# Editing an antibody against a DUF306 domain-containing protein

A methionine, the last of three in a row, lay at the centre of a loop on the target, a DUF306 domain-containing protein from Aeromonadaceae. An antibody Fv was modelled over this loop and the neighbouring helix.

Target sequence: MTGTEWQVRDLNGMDVSGELPGSIGQAVGTLNFGDDGRLYGRAFCNGFHGGYLLLGDKLETTGMASTMMMCTPAQMEREQAMLDILGNGQRIEFNPAGELVIHAKDGRTLTAR

Starting design: VH: QVQLVQSGAEVKKPGSSVKVSCKASGGTFREYAISWVRQAPGQGLEWMGWIYPIAGKTNYAQKFQGRVIITADESSNTAYMELNSLKSEDTAVYYCAKVKIEDEEEDGGNYYEYLDIWGQGTMVTVSS VL: DIVLTQTPLSLPVSLGDQASISCRSSQSVDDEDGYHSIHWYLQKPGQSPKLLIYKVSERFSGVPDRFSGSGSGTDFTLKISRVEAEDLGVYFCSQTDINSQTTFGAGTKLELK

The two are predicted to dock like this:
């Protein structure tokens, strides 16, 4: 899990791996888990960072912060969804394809490859 | 085709608060970012903050942090700016304006934002 | 914070004159970053500001071709080739930073001699 830049492809059943029409910059979601406990990446518009703890499959995230750029409505909607799931992270698993699945406390999911 | 209509003029005492409304018509309200700008008599334009409902975000100029609250009611297509602890130097015309966000792919993916539609302004007078 | 310095603050003219208004930024407005650009607004007497020129040189819908914008780096100019009575008012330049915070110049009042 650490040392891999995970590419977000799905947010709670919405496919976000495709190109956004009229998007600004690199409109992609990425996740990096540092071996120093840092969680960081790009949330389709803004860069973000925070802390994480992983005990078995239990995930805790803290101190999530991002820059405050305004992007297109579609990018902002994806950003909010991604950061909301990450800020409420509860556990992880790997699916049969080897993709990272993050489960939020409210049952929403993020899938990255 | 988008129009912004603001609430009427207000006279306030020092130490009180004011809440100015900005009703949008046309388009999809939650997809608008709404910016607030004020102008004291005979002075220039001063940016106060913005709200972007689809993003669930607000941002305030440092000068107003802690005194200004910007909100939106999607059911009425209305943004609000509340300024607390009013002083005489807060006497101004308060404008709301729609932010236009634009990407120019031929311009190397450059990103631009500007205020394309403005409300008519709301005069707020603070005097004892 | 970027500071925008407009000169002159007052520009007396006769109708039919050429007019030139300067906006100088304290830092480069570098379009390589994809976020910094200069826009111009006109506030006619008793009216709200209106967008005039965006992205340095693009005329907004309905703006006559006697208005032109130019510049790069720290130095930007708005020109009016033949001033008409409807052009009188205060001209403001603006920019927005990577956190979507906006700065205005102090304004240039275009007025009759």
């Amino acid at each position: 899990m650490t040392g891999t830049e995970w590419q977000v492809r799905d947010l709670n059943g919405m496919d976000v791996s495709g190109e956004l029409p009229g998007s600004i910059g690199q409109a992609v979601g990425t996740l990096n888990f540092g071996d120093d406990g840092r969680l960081y990446g790009r949330a389709f518009c803004n860069g973000f960072h925070g802390g994480y703890l992983l005990l078995g499959d239990k995930l805790e995230t803290t101190g999530m912060a991002s820059t405050m750029m305004m992007c297109t409505p579609a990018q902002m909607e994806r950003e909010q969804a991604m950061l909301d799931i990450l800020g409420n992270g509860q556990r992880i698993e790997f699916n049969p394809a080897g993709e990272l699945v993050i489960h939020a406390k409210d049952g929403r999911t993020l899938t990255a490859r | 085709q988008v129009q912004l209509v603001q609430s009427g003029a207000e006279v306030k005492k020092p130490g009180s608060s004011v809440k100015v409304s900005c009703k949008a018509s046309g388009g999809t309200f939650r997809e608008y970012a709404i910016s607030w700008v004020r102008q004291a008599p005979g002075q220039g334009l001063e940016w106060m903050g913005w709200i972007y409902p689809i993003a669930g975000k607000t941002n305030y100029a440092q000068k107003f942090q802690g005194r200004v609250i910007i909100t939106a009611d999607e059911s009425s297509n209305t943004a609000y700016m509340e300024l607390n602890s009013l002083k005489s130097e807060d006497t101004a015309v308060y404008y709301c304006a729609k932010v236009k966000i634009e990407d120019e792919e031929e311009d190397g993916g450059n990103y631009y934002e500007y205020l394309d539609i403005w409300g008519q302004g709301t005069m707020v007078t603070v005097s004892s | 914070d970027i500071v925008l310095t407009q000169t002159p603050l007052s520009l007396p003219v006769s109708l039919g004159d050429q007019a030139s208004i300067s906006c100088r930024s304290s830092q480069s407005v570098d379009d390589e970053d994809g976020y910094h650009s200069i826009h111009w607004y006109l506030q006619k007497p008793g009216q709200s500001p209106k967008l005039l020129i965006y992205k340095v040189s693009e005329r907004f819908s309905g703006v006559p071709d006697r208005f032109s914008g130019s510049g790069s780096g720290t130095d930007f100019t708005l020109k009016i080739s033949r001033v008409e009575a409807e052009d009188l008012g205060v001209y403001f330049c603006s920019q927005t930073d990577i956190n979507s915070q906006t700065t205005f110049g102090a304004g240039t009042k275009l007025e009759l001699k």

All structures were predicted, and all effects came from comparing computed interfaces rather than from measurement. Residues are numbered sequentially along each chain. Each round edited the baseline, the best design up to that point.

## Round 1

The edits were heavy-chain E31S and Y52E with light-chain Y35L and S100R. Heavy-chain Glu31 had touched target Pro73, while Tyr52 lay against target Met70 and Met76 and hydrogen-bonded to the Cys71 backbone. Light-chain Ser100 had bonded to the target's Met70 backbone; Tyr35 had no lasting contact.

Introducing these edits gave far looser predicted binding. No reliable pose emerged, so charge near the methionines was only a possible cause.

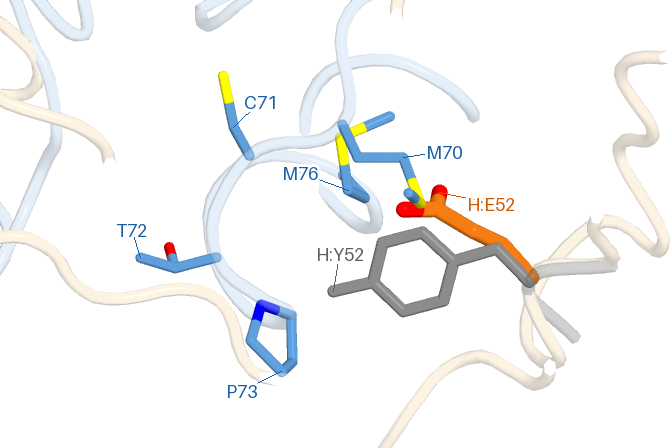
Heavy-chain Y52E is overlaid on the earlier pose, old side chain gray and new orange, with target Met70, Cys71 and Met76 in blue. Throughout, dashed lines are the polar contacts of just the one model drawn; only those that persist from model to model count as bonds in the text.

## Round 2

Consider heavy-chain E31D, Y52F and T58K, at positions that had respectively touched target Pro73, engaged Met70, Cys71 and Met76, and grazed Met68.

Together they greatly worsened modelled binding. The antibody again could not be placed with confidence, leaving no contacts to explain the loss.

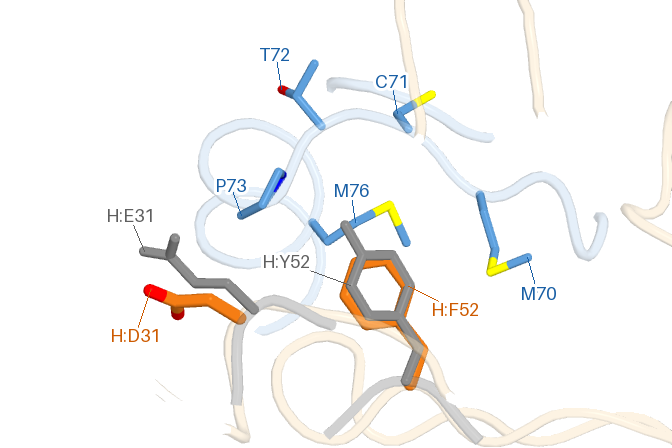
Heavy-chain Y52F and E31D appear with target Met70, Cys71, Pro73 and Met76.

## Round 3

Heavy-chain E31D, beside target Pro73, accompanied light-chain Y35T, I98V and N99Q. Light-chain Tyr35 had no steady partner, Ile98 had brushed target Met68 and Met69, and Asn99 had rested on Met68 and bonded to its backbone.

These edits kept predicted affinity about the same, and the baseline stood. Heavy-chain Asp31 still touched target Pro73, and light-chain Gln99 retained the backbone bond, suggesting that similar chemistry sufficed. Heavy-chain Tyr111 exchanged target Ile24 and Met70 for Gln75.

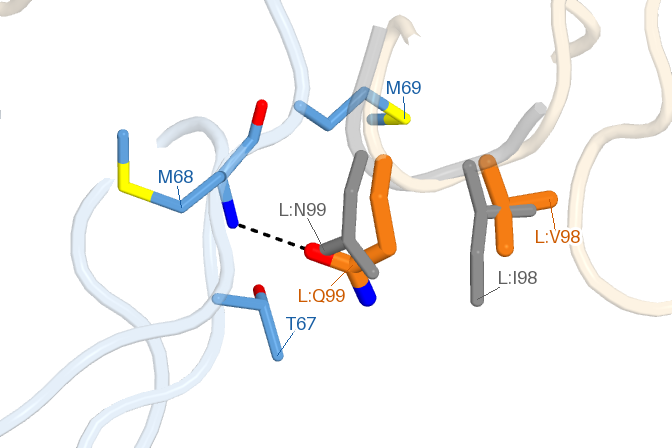
Light-chain N99Q and I98V appear with target Met68 and Met69.

## Round 4

Heavy-chain G56K replaced a glycine that had skimmed target Gln80. Light-chain Y35F changed an unengaged tyrosine, and S100D the serine bonded to target Met70.

When these were introduced, the predicted complex was weaker. Heavy-chain Lys56 reached target Gln80 and light-chain Asp100 kept the serine's contacts, but heavy-chain Lys57 left target Met68. A carboxylate beside the nonpolar methionine may have been costly.

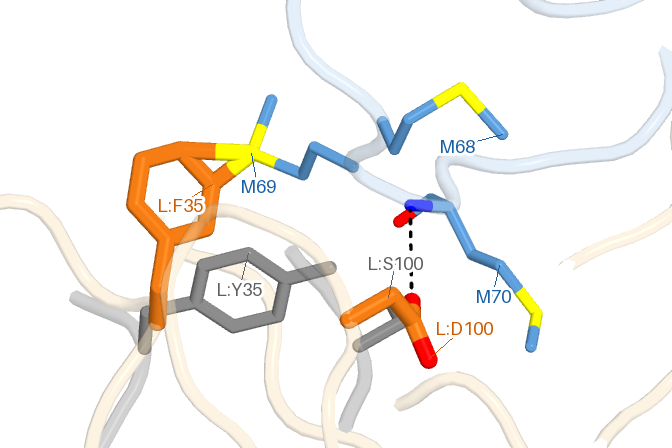
Light-chain S100D and Y35F appear with target Met68, Met69 and Met70.

## Round 5

This round combined heavy-chain G56R, Y111V and E113N. The tyrosine had covered target Ile24, Met69 and Met70, bonding to the Met70 backbone. The glycine had only grazed target Gln80, and the glutamate Met70.

Introducing them gave tighter predicted binding and a new baseline. Heavy-chain Arg56 hydrogen-bonded to target Gln80 and formed a salt bridge with Asp84, while the valine settled on target Cys71. Arginine's long reach to the acidic helix plausibly helped, although it was not tested alone.

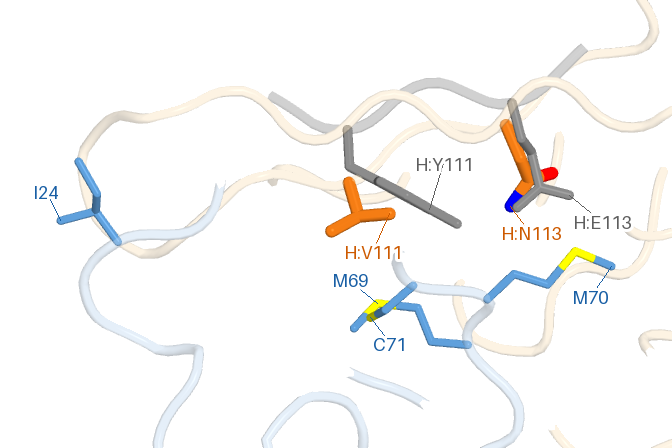
Heavy-chain Y111V and E113N appear with target Ile24, Met69, Met70 and Cys71.

## Round 6

Consider next heavy-chain E104D, at a position without stable contact, and V111Y, which replaced the valine on target Cys71.

The pair improved modelled binding and was carried forward. The restored tyrosine kept target Cys71 and also reached Gln75, forming a hydrogen bond. Because the aspartate stayed unengaged, the ring and its hydroxyl were the likelier source of the gain.

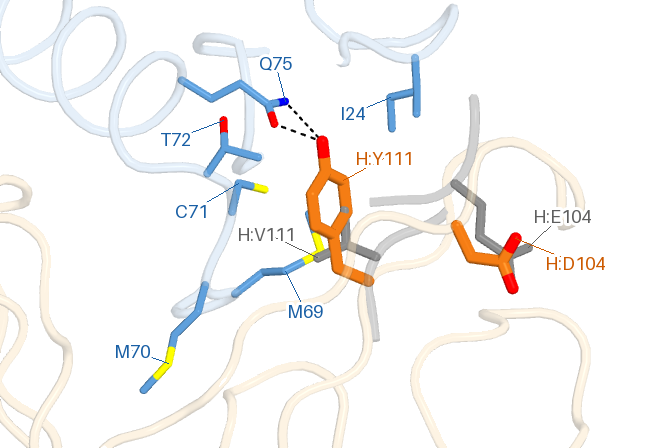
Heavy-chain V111Y and E104D appear with target Cys71 and Gln75.

## Round 7

Heavy-chain I54L altered the isoleucine on target Pro73 and Glu77, and Y111L the tyrosine on target Cys71 and Gln75.

Their effect was to lower predicted affinity. Heavy-chain Leu54 added target Met76, while heavy-chain Leu111 touched target Ile24 and Cys71 but gave up Gln75. Extra nonpolar contact apparently did not repay the lost ring and hydrogen bond.

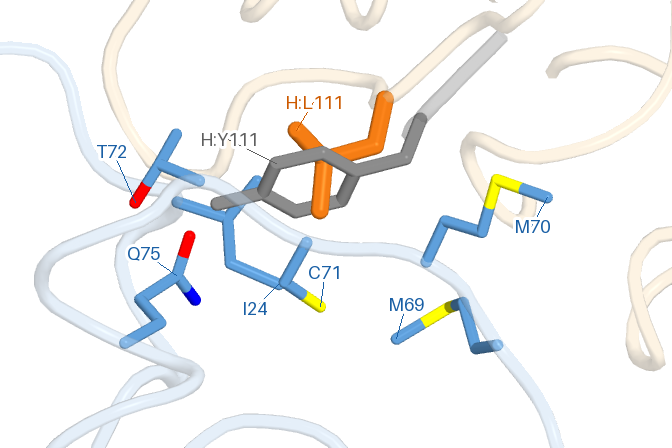
Heavy-chain Y111L appears with target Ile24, Cys71 and Gln75.

## Round 8

The edits were heavy-chain R30L and A55N. The arginine had formed a salt bridge with target Glu77, and the alanine had nestled against target Met76.

With both introduced, the computed complex was weaker. The leucine merely brushed target Pro73, and the asparagine scarcely met Met76 and Gln80. Losing either the charge pair or the close nonpolar fit could have been responsible.

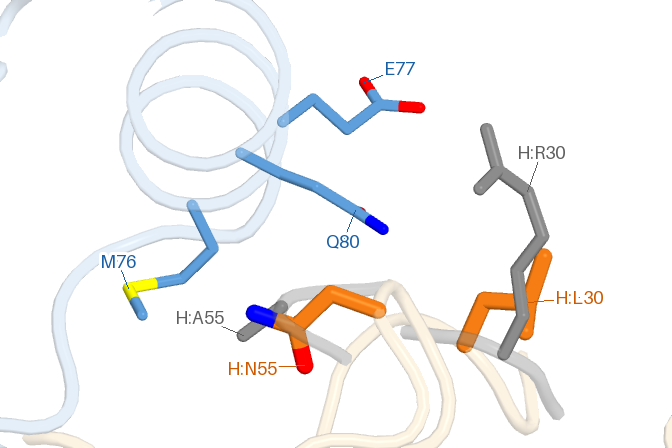
Heavy-chain A55N and R30L appear with target Met76, Glu77 and Gln80.

## Round 9

Heavy-chain A33T changed an alanine on target Met70. Heavy-chain K57T removed a lysine that had lain along target Met68 and Met76, hydrogen-bonded to Ser66 and paired with Glu79.

The result was much looser predicted binding. Heavy-chain Thr33 still met target Met70, but Thr57 hardly reached target Met68, and light-chain Ser100 lost its bond to target Met70. Threonine probably could not replace lysine's long hydrocarbon stem and charged tip.

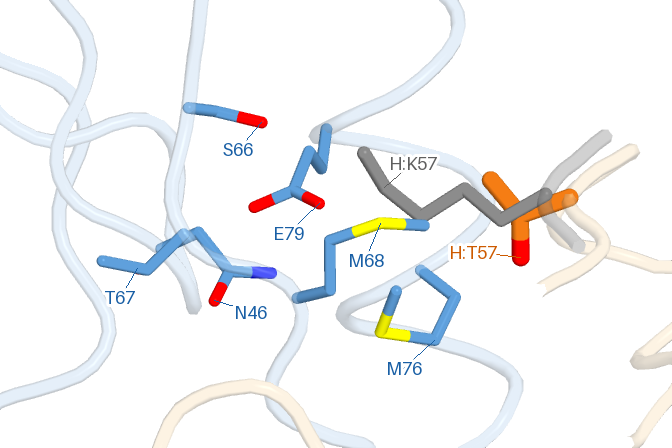
Heavy-chain K57T appears with target Ser66, Met68, Met76 and Glu79.

## Round 10

Consider heavy-chain I54W, where isoleucine had touched target Pro73 and Glu77, with E105L, where glutamate had touched target Ile24.

This combination worsened expected binding. The tryptophan bonded to the target's Pro73 backbone but left Glu77, and the leucine moved to target Ser23. Heavy-chain Arg30 lost its salt bridge, suggesting that the bulky ring disturbed its surroundings.

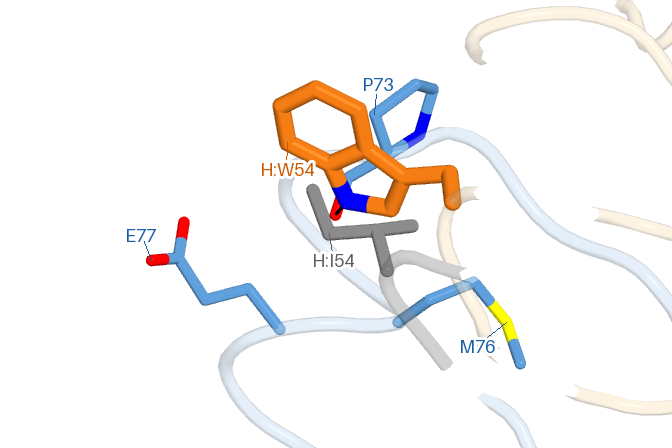
Heavy-chain I54W appears with target Pro73, Met76 and Glu77.

## Round 11

Heavy-chain Y52Q replaced the tyrosine engaging target Met70, Cys71 and Met76, and Y111H the one engaging target Cys71 and Gln75.

These edits sharply lowered predicted affinity. Histidine preserved its predecessor's contacts, whereas glutamine kept target Met70 and the Cys71 backbone bond but lost Met76. This hinted that hydrogen bonding could not substitute for a ring at heavy-chain position 52.

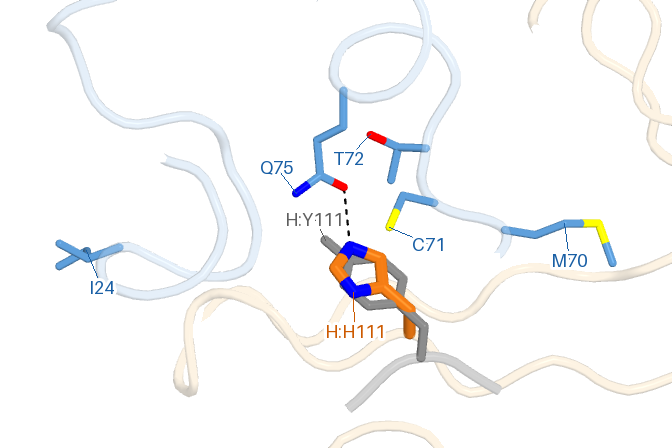
Heavy-chain Y111H appears with target Cys71 and Gln75.

## Round 12

Heavy-chain Y52R and Y111N changed the same tyrosines, both of which had contacted target Cys71.

When these were introduced, the modelled complex was far weaker. The arginine kept only the bond to the target's Cys71 backbone, and the asparagine shifted to target Met69. Heavy-chain Ala55 and Lys57 also lost target Met76, so poorer coverage of the methionines was a likely cause.

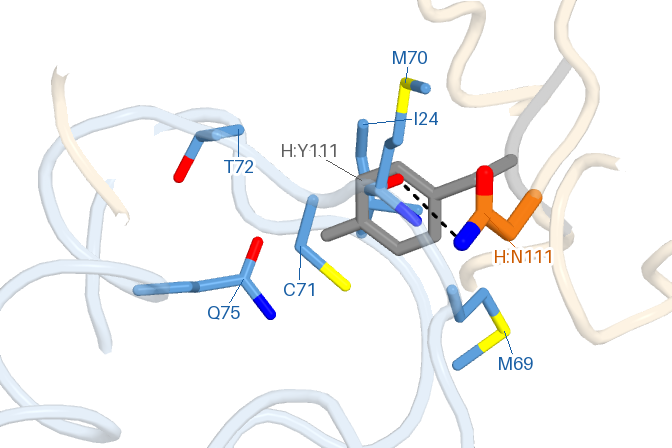
Heavy-chain Y111N appears with target Met69, Cys71 and Gln75.

## Round 13

Heavy-chain Y52F and Y111N again replaced the tyrosines around target Cys71. Heavy-chain T58I and light-chain N99P came with them, changing residues that had respectively grazed and hydrogen-bonded to target Met68.

Introducing the set gave looser predicted binding. Phenylalanine still covered target Met70 and Met76, but the edited positions lost their hydrogen bonds to target Cys71, Gln75 and Met68. The retained ring may have limited the damage, although Y52F had fared much worse with different partners in round 2.

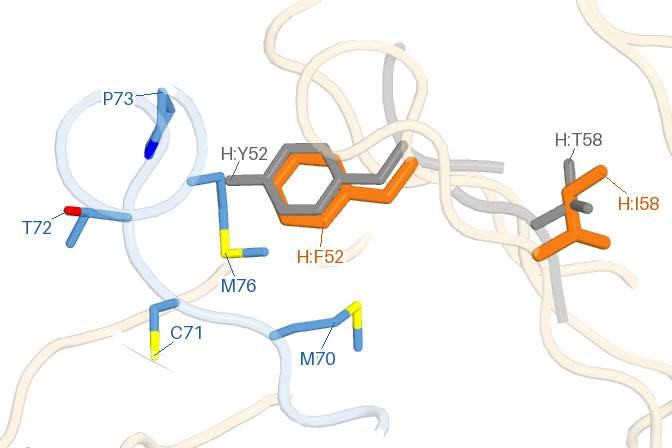
Heavy-chain Y52F and T58I appear with target Met70, Cys71 and Met76.

## Round 14

Consider heavy-chain I101V and D103E. The isoleucine had rested on target Met70 and Cys71, while the aspartate had only skimmed target Gly22 and Thr72.

They improved computed binding and entered the baseline. Valine kept the isoleucine's contacts, and glutamate lay against target Ile24, hydrogen-bonding to Ser23 and the backbone of Ile24 and Gly25. Its extra methylene probably brought the carboxylate within better reach of that loop's amides.

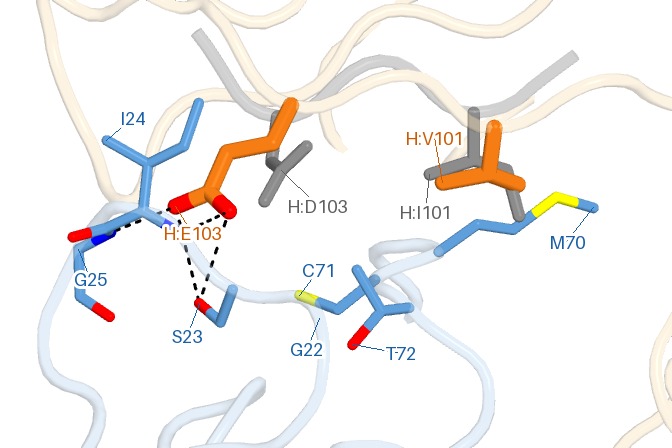
Heavy-chain D103E and I101V appear with target Ser23, Ile24, Gly25, Met70 and Cys71.

## Round 15

Heavy-chain A33P changed the alanine on target Met70. Heavy-chain D104Q and G108P altered faint contacts with target Ile24 and Gly25, respectively, and light-chain I98E altered similarly faint ones with target Met68 and Met69.

Together they raised predicted affinity and were kept. Heavy-chain Pro33 held target Met70, heavy-chain Pro108 settled against target Ile24, and heavy-chain Tyr111 regained target Met70. The other edited residues stayed marginal. The prolines may have supplied nonpolar surface and stiffened their loops, but neither was isolated.

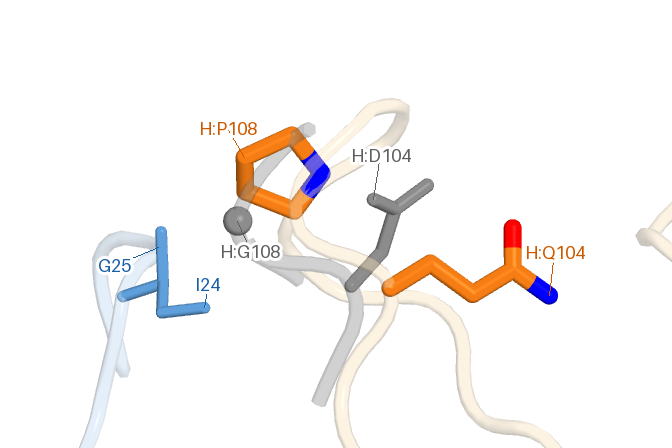
Heavy-chain G108P and D104Q appear with target Ile24 and Gly25.

## Round 16

The edits were heavy-chain E31L, I54R, N59H and E103D. In that order, the old residues had contacted target Pro73; Pro73 and Glu77; Met68; and Ile24 and Gly25.

When they were introduced, the predicted complex was much weaker. Heavy-chain Arg54 gained a salt bridge to target Glu77 as heavy-chain Arg30 lost its own. The leucine left target Pro73 and the aspartate lost Gly25, though the histidine kept Met68. The new charge pair seemingly just replaced the old one while other contacts eroded.

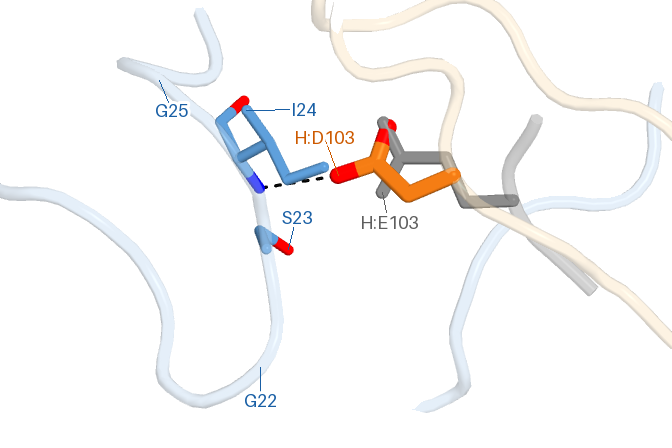
Heavy-chain E103D appears with target Ile24 and Gly25.

## The resulting design

The best design came from round 15 and was predicted to bind far better than the start. It carried heavy-chain A33P, G56R, I101V, D103E, E104Q, G108P and E113N, plus light-chain I98E.

Final design: VH: QVQLVQSGAEVKKPGSSVKVSCKASGGTFREYPISWVRQAPGQGLEWMGWIYPIARKTNYAQKFQGRVIITADESSNTAYMELNSLKSEDTAVYYCAKVKVEEQEEDPGNYYNYLDIWGQGTMVTVSS VL: DIVLTQTPLSLPVSLGDQASISCRSSQSVDDEDGYHSIHWYLQKPGQSPKLLIYKVSERFSGVPDRFSGSGSGTDFTLKISRVEAEDLGVYFCSQTDENSQTTFGAGTKLELK

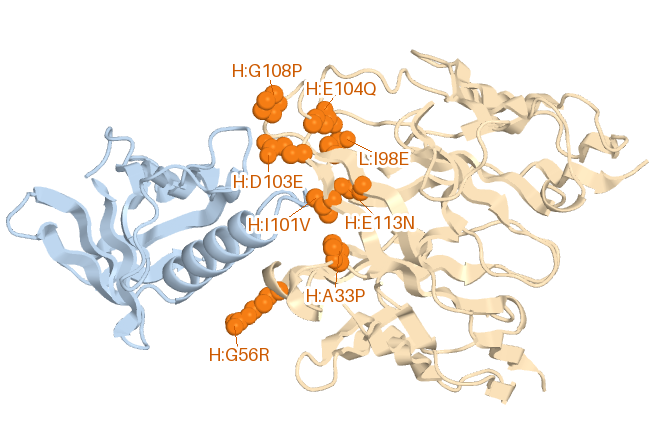
The whole complex shows the target in pale blue and the binder in pale orange, with side chains that differ from the start as orange spheres.

## What this target wants from a binder

Because edits came in groups, these preferences remain inferences. The predictions favored an aromatic and nonpolar cradle for target Met70, built from heavy-chain Pro33, Trp50, Tyr52, Val99, Val101 and Tyr111. The tyrosines also hydrogen-bonded to target Cys71 and Gln75, while neutral, polar light-chain residues at 99 and 100 bonded to the methionine loop's backbone.

Along the helix, they favored long basic side chains: heavy-chain Arg30, Lys57 and Arg56 facing target Glu77, Glu79 and Gln80, respectively, although the bridge to target Asp84 did not persist. Nonpolar heavy-chain Ile54 and Ala55 suited target Pro73 and Met76. At the target's Ile24 loop, they favored heavy-chain Glu103 for reach and Pro108 for packing.

The predictions disfavored every set that replaced heavy-chain Tyr52 or Ile54, removed the charge of heavy-chain Arg30 or Lys57, or placed a charge at light-chain position 100.